# Nanobody swaps against a Telluria group plasmid stabilization protein

Target sequence: MAKLVWIESGWADAEHIFDFLAQTNPTHAAATLKNIRDALDILKHAPQIGRPAAKNCRELLIGRHHGGYTAVYRYDATTDMVLILKIRSQRQLPSS

Starting nanobody: EVQLVESGGGLVKPGGSLRLSCAASGFTVSDHIMAWFRQAPGKEREFVSAINLDGRTAYARSVKGRFTISRDNAKNSLYLQMNSLRAEDTAVYYCAAIRSPNSRRDDGSGLYWGQGTLVTVSS

Predicted complex (target, then binder):
Amino acid sequence: MAKLVWIESGWADAEHIFDFLAQTNPTHAAATLKNIRDALDILKHAPQIGRPAAKNCRELLIGRHHGGYTAVYRYDATTDMVLILKIRSQRQLPSS
Amino acid sequence: EVQLVESGGGLVKPGGSLRLSCAASGFTVSDHIMAWFRQAPGKEREFVSAINLDGRTAYARSVKGRFTISRDNAKNSLYLQMNSLRAEDTAVYYCAAIRSPNSRRDDGSGLYWGQGTLVTVSS
């Protein structure tokens, strides 16, 4: 199994998501982060399942529509490591 | 109510084929990462295959080239075609689905699991 490594930016995104959701419902915030983490565990088994993205990264879609998230990661086959770089809501405003 | 029901397990000789099915209810399979896991007696549950929301697939090294995961959105079902079966493929096979992160009704306890279907590969 590949090793998941959380990069500082990915940790910061997870904290931001938690803090935002916890303002109205801390139990839901905790459950959401748990579900995101459980989804990322698939990358230990299948690091190439995400769709290709720029800069040798991949994107994993976690759910759809209301409450869907996208994780941006890089798989380093030499070390068998998956680097979690970003997590963002799929309800993004158009990029500026 | 979310439910996953596996079927298609059985006894088969080495080199044979089986097709496992997983009927899902209470959610739409194409909106979730779907996976097959297996557990042999005395061993940890291990990953077999997955299919993501946009149809990309992945396989454990031990089954790649022999197993094919697929889904049928009209039947809301997941499948595993298992060819060239070997004795080491003997296990209980489980269908799994990743819960939506924001569903309040799905209250976040992780993956949805089926009950399992037994596959025995033996002479």
């Amino acid at each position: 199994m590949a090793k998941l490594v959380w990069i500082e930016s990915g940790w910061a995104d997870a904290e931001h998501i938690f803090d935002f959701l916890a303002q109205t419902n801390p139990t839901h915030a905790a459950a959401t982060l748990k579900n995101i983490r459980d989804a990322l565990d698939i990358l230990k088994h299948a690091p190439q399942i995400g769709r290709p993205a720029a800069k040798n990264c991949r994107e994993l879609l976690i759910g759809r529509h209301h409450g869907g998230y996208t994780a941006v990661y890089r798989y380093d086959a030499t070390t068998d490591m998956v680097l979690i770089l970003k997590i963002r809501s799929q309800r993004q405003l158009p990029s500026s | 109510e979310v439910q996953l029901v596996e079927s298609g397990g059985g006894l088969v000789k080495p080199g044979g084929s089986l097709r496992l099915s997983c009927a899902a209810s209470g959610f739409t399979v194409s909106d979730h990462i779907m996976a097959w896991f297996r557990q042999a007696p005395g061993k940890e549950r291990e990953f077999v295959s997955a299919i993501n929301l946009d149809g990309r697939t992945a396989y454990a090294r031990s089954v790649k080239g022999r197993f094919t995961i697929s889904r049928d959105n009209a039947k809301n079902s997941l499948y595993l075609q298992m060819n060239s079966l070997r004795a080491e493929d003997t296990a209980v096979y489980y269908c799994a689905a990743i819960r939506s992160p924001n569903s309040r009704r799905d209250d976040g306890s992780g993956l949805y699991w089926g009950q399992g279907t037994l596959v025995t590969v033996s002479s």

The site on the plasmid stabilization protein combined a helical face (H28 to H45) with neighbouring strands and loops. At the start, the nanobody's framework and CDR2 covered target I42, H45, A46 and I49. CDR1 reached target L60 and R64, while CDR3 lay against the helical face and target I62 and Y69.

Numbering is sequential along each chain and follows no antibody scheme. All structures and effects on binding were computed, and none was measured. Each mutant was made from the best design so far, called the working design.

## I33W/A35Y/G110N

With I33W/A35Y/G110N in place, predicted binding was far weaker than for the starting design. Binder I33 had rested on target L60, binder A35 had no stable partner, and binder G110 had grazed target K34, N35 and D38. Every swap added bulk, so crowding was plausible, but the mutant could not be placed reliably.

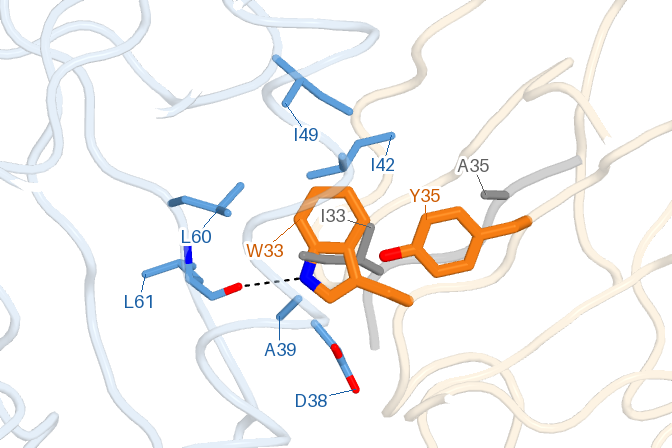
I33W and A35Y near target I42 and L60, with old side chains gray, new ones orange and target residues blue. Throughout, dashed lines are the polar contacts of just the one model drawn; only those that persist from model to model count as bonds in the text.

## D31Y/L53D/P101L

Against the working design, D31Y/L53D/P101L was predicted to bind far more weakly. D31Y removed the charge that paired with target R64, L53D put a carboxylate where leucine had packed against target L61, G63 and R64, and P101L replaced a ring seated on target I36, I62 and Y69. No dependable pose emerged, and any of these could have been responsible.

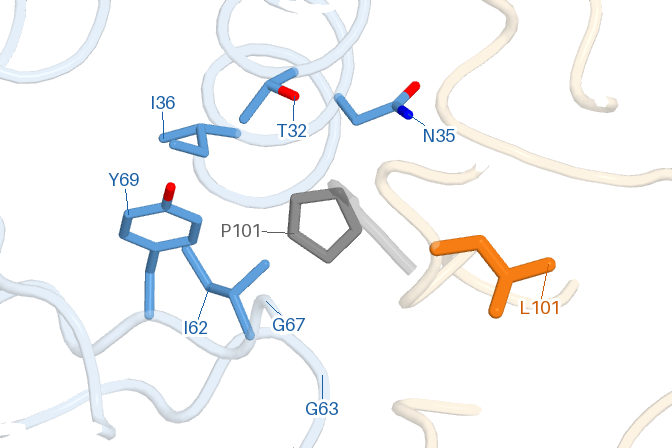
P101L laid onto the earlier pose, near target I36, I62 and Y69.

## D31E/P101L/R104F

For D31E/P101L/R104F, modelled binding worsened sharply. Glutamate kept the charge facing target R64, and binder R104 had no lasting contact to lose. Suspicion therefore fell on losing the proline, although the swaps were not separated and the new geometry was uncertain.

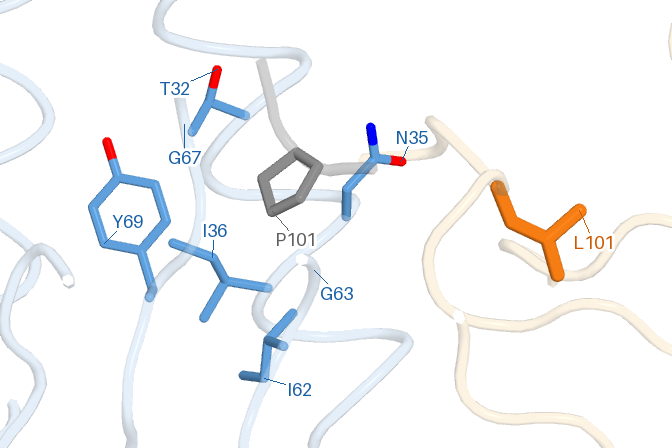
P101L overlaid on the earlier pose, beside target T32, I62 and Y69.

## I33A/L53Q/G108L

With I33A/L53Q/G108L, computed binding was much weaker, and no clear binding mode appeared. Alanine probably fell short of target L60, while glutamine made the contact with target L61 and G63 more polar. G108L added bulk where glycine had only brushed target K34.

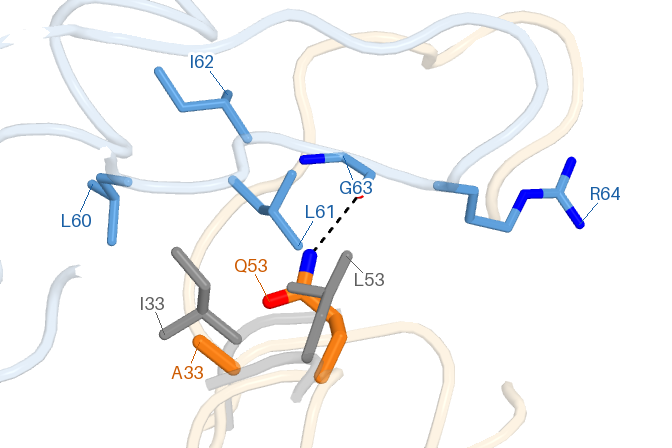
L53Q and I33A beside target L60, L61 and R64.

## D31E/A35I/N102L

D31E/A35I/N102L came out weaker than the working design in the prediction. Binder N102 had hydrogen-bonded to target H28, which a leucine side chain cannot do. D31E lengthened the acid paired with target R64, and A35I enlarged a residue with no regular target contact. Without a trustworthy pose, the cause stayed open.

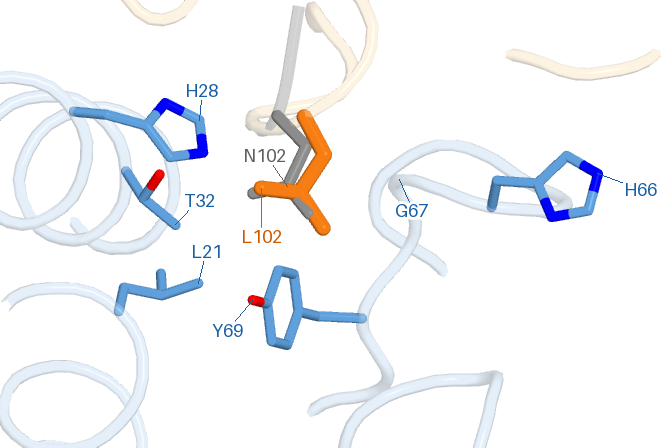
N102L near target H28, G67 and Y69.

## P101V

For P101V alone, predicted binding worsened. The proline had packed against target I36, I62 and Y69, with a backbone hydrogen bond to target T32, whereas the mutant's position was unresolved. Valine is also small and nonpolar, which suggested that proline's ring shape or its restraint on the backbone mattered.

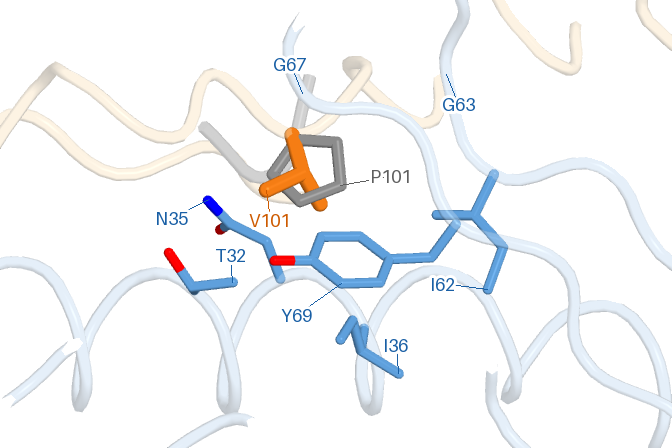
P101V among target T32, I36, I62 and Y69.

## A50Y/D54E/N102T

With A50Y/D54E/N102T in place, binding was expected to be far weaker. Binder A50 had sat against target I42, where tyrosine may not have fitted. N102T altered the hydrogen-bonding partner of target H28, while binder D54 had only skimmed target R51 and R64. The new contacts could not be established.

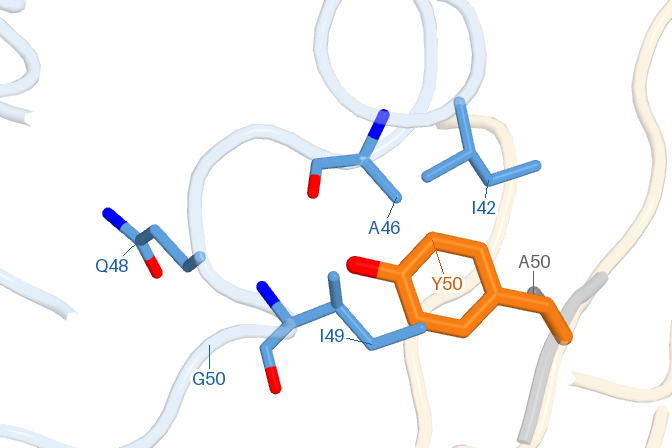
A50Y laid onto the earlier pose, near target I42, A46 and I49.

## S30R/R99K/S100D

Compared with the working design, S30R/R99K/S100D gave stronger predicted binding. The swapped positions themselves loosened: binder 30 and 100 lost backbone hydrogen bonds to target R64 and N35, respectively, and binder 99 stopped packing against N35. Binder P101 also left target I36.

In exchange, binder S103 gained a backbone hydrogen bond to target N35, and binder D106 formed a salt bridge with target K34. CDR3 seemed to have resettled on the helix, though no single swap could be credited. All three were carried forward.

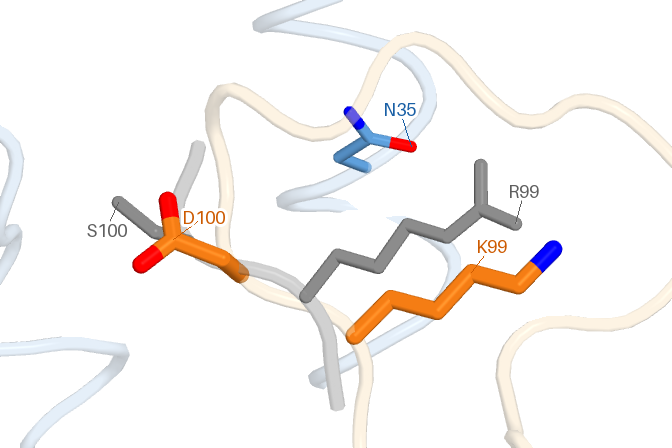
S100D and R99K beside target N35.

## S103W

For S103W, modelled binding declined from that of the new working design. Tryptophan kept the backbone hydrogen bond to target N35 but added no packing. Binder P101 lost its own bond to N35, binder N102 came off target H28, and binder R30 approached the like-charged target R64. The large ring may have shifted the loop, at a cost that new packing between binder D100 and target G63 did not repay.

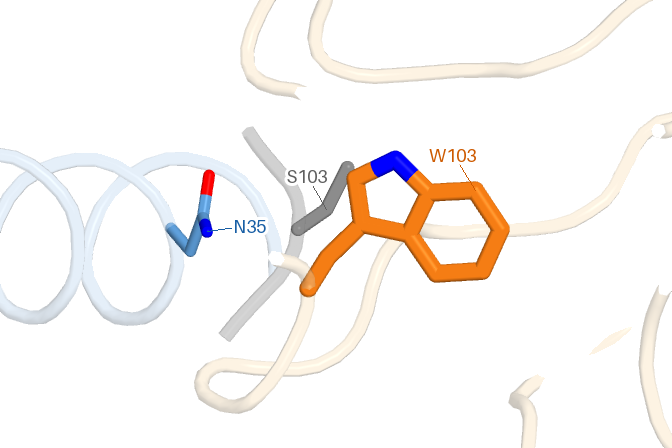
S103W beside target N35.

## A50R

With A50R, predicted binding was far weaker, and the nanobody found no convincing placement. Alanine had lightly touched target I42 and I49. A long, charged side chain probably suited neither the space nor this nonpolar surface, and lack of room would also fit the earlier mutant containing A50Y.

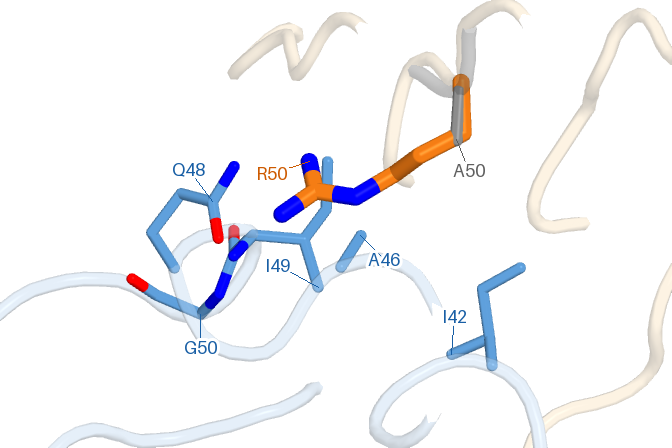
A50R overlaid on the earlier pose, near target I42 and I49.

## T57S

T57S and the working design were about equivalent in computed binding. Both residues only grazed target I49, so threonine's methyl group apparently contributed little. Binder S103 lost its backbone hydrogen bond to target N35 without evident cost. The swap was not kept.

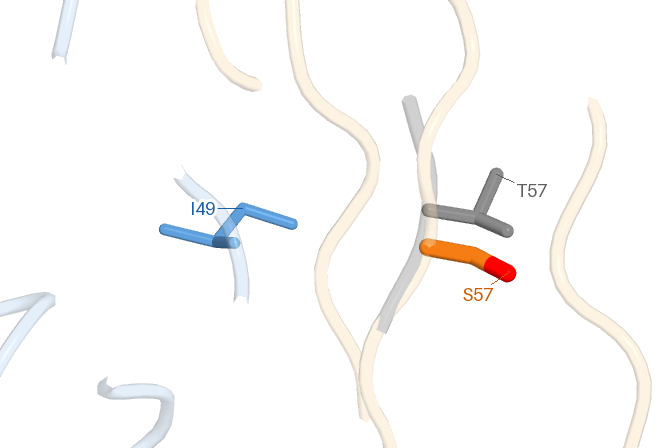
T57S beside target I49.

## R56H/T57G/P101L

For R56H/T57G/P101L, predicted binding fell steeply, leaving no reliable pose. Binder R56 had lain along target I49, R51 and P52, close to the like-charged target R58. Any relief of that repulsion was presumably outweighed by lost packing, glycine's flexibility or removal of the proline from target I62 and Y69.

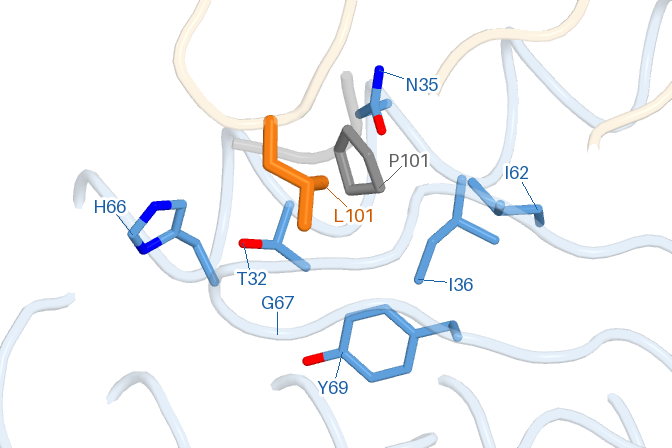
P101L near target N35, I62 and Y69.

## N52D/P101V/D106S

With N52D/P101V/D106S in place, modelled binding was much weaker and the complex poorly defined. Binder N52 had hydrogen-bonded to the backbone of target I49, and aspartate lacks asparagine's donor group. D106S removed the charge paired with target K34, and P101V had already been unfavorable alone.

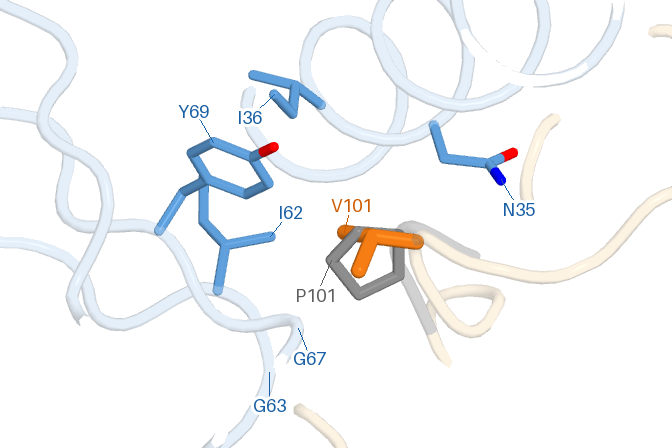
P101V near target N35, I62 and G63.

## P101Y

Relative to the working design, P101Y was predicted to bind far more weakly. Proline had fitted against target I62, G63 and Y69, with a backbone hydrogen bond to target N35. Tyrosine probably both overfilled this spot and freed the backbone, although the pose was too uncertain to confirm either.

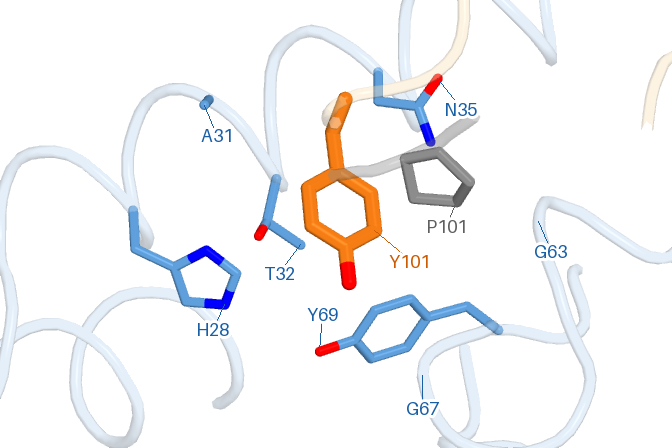
P101Y among target H28, N35 and Y69.

## I98V

For I98V, predicted binding improved greatly. Isoleucine had packed against target A39 and I42, while valine, one carbon smaller, kept only A39. Binder D106 lost its salt bridge to target K34, but binder R105 now lay along target A31 and K34 and hydrogen-bonded to N35. The smaller side chain may have let CDR3 settle more favorably on the helix. The swap joined the working design.

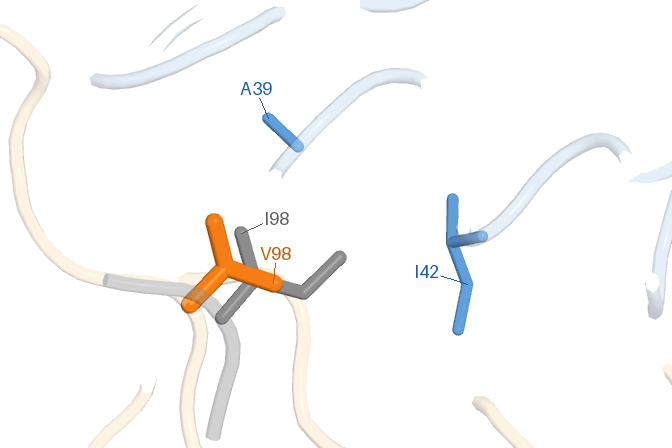
I98V beside target A39 and I42.

## P101V with V98 present

With P101V added to this working design, computed binding was far weaker. Valine kept the backbone hydrogen bond to target N35 and the packing on target I62 and Y69, and also packed against N35 and I36. However, binder A58 lost target A46 and I49, and binder S103 lost its backbone bond to N35 as binder D100 gained one. Extra local packing apparently came at the expense of the wider fit.

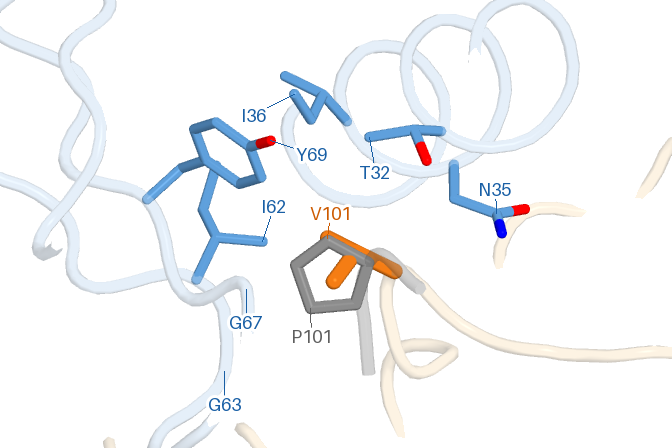
P101V among target N35, I36, I62 and Y69.

## L53F/A58K/L111I

L53F/A58K/L111I was far weaker than the working design in the prediction. L53F put a larger, stiffer group at the contact with target G63 and R64, and A58K brought charge to the nonpolar target A46 and I49. Binder L111 had merely brushed target D38, making the other swaps likelier causes, though no credible pose was available.

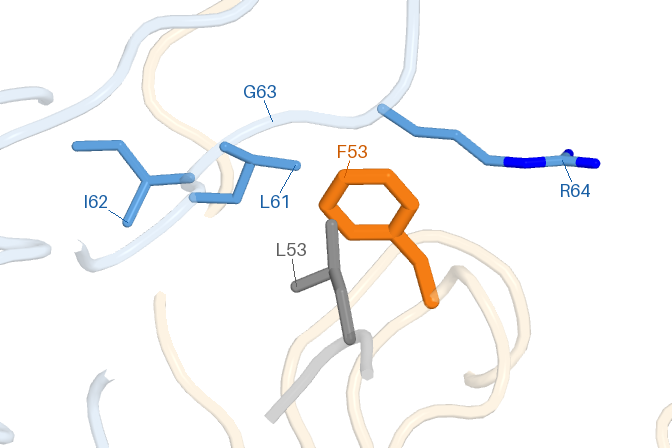
L53F near target L61, G63 and R64.

## L53E/P101I/R105H

For L53E/P101I/R105H, modelled binding worsened greatly, and the placement was uncertain. Binder R105 had stretched along target A31, K34 and N35 and formed a salt bridge with target D38, a role ill suited to the shorter, mostly neutral histidine. The mutant also gave up the proline and the leucine against target G63 and R64.

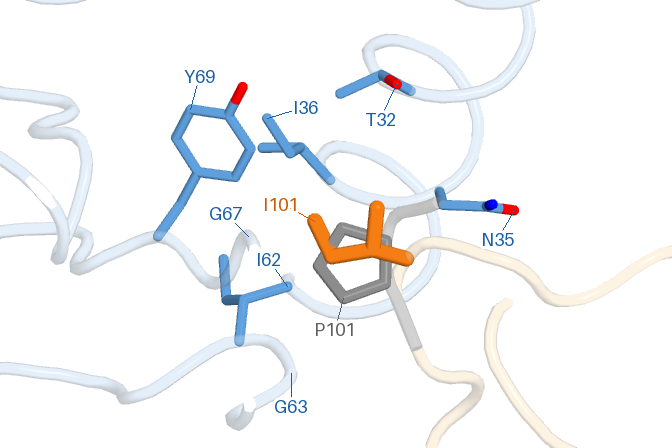
P101I near target I36, I62 and Y69.

## D31E/P101T/S103N

With D31E/P101T/S103N, binding was expected to be far weaker, and no firm pose emerged. Binder P101 and S103 had both made backbone hydrogen bonds to target N35, which depend on loop shape. Losing proline may have disturbed that shape, and the longer glutamate may have met target R64 less well.

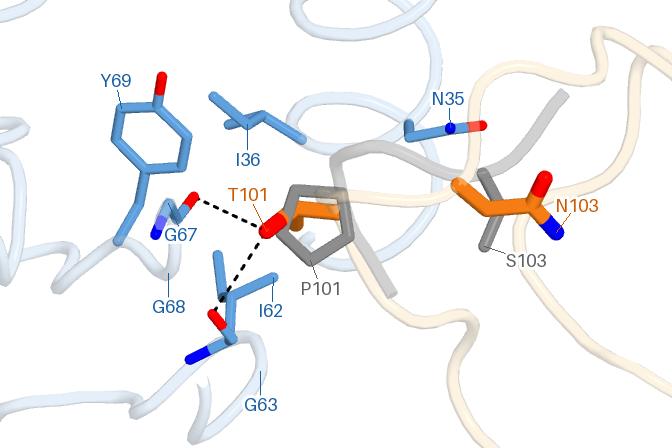
P101T and S103N near target N35, I62 and Y69.

## The final design and what the target wants

The best design carried S30R/I98V/R99K/S100D. It was predicted to bind far more strongly than the start, with a confidently modelled interface.

Final sequence: EVQLVESGGGLVKPGGSLRLSCAASGFTVRDHIMAWFRQAPGKEREFVSAINLDGRTAYARSVKGRFTISRDNAKNSLYLQMNSLRAEDTAVYYCAAVKDPNSRRDDGSGLYWGQGTLVTVSS

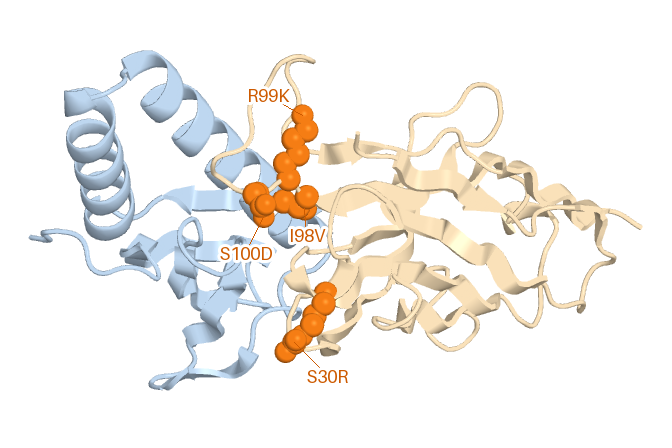
The final complex, with the target pale blue, the binder pale orange and side chains that differ from the start as orange spheres.

The predictions favored a close nonpolar fit over target I42, H45, A46, I49 and L60, supplied by binder I33, F37 and F47 and the small A50 and A58. Beside these, the amide of binder N52 bonded to the backbone of target I49, and an acid at binder 31 and a leucine at 53 held target R64.

In CDR3, they favored valine over isoleucine at 98, against target A39, and proline at 101, against target I62 and Y69. Serine was preferred to tryptophan at 103, beside target N35, and the long, positive binder R105 reached target D38.

The clearest changes to avoid were replacing binder P101, which lowered predicted binding in every mutant that did so, and placing arginine at 50 or tryptophan at 103. Support for keeping binder D31, I33, N52, L53, A58 and R105 was less direct, since they were changed only alongside other residues, and binder F37 and F47 were never varied.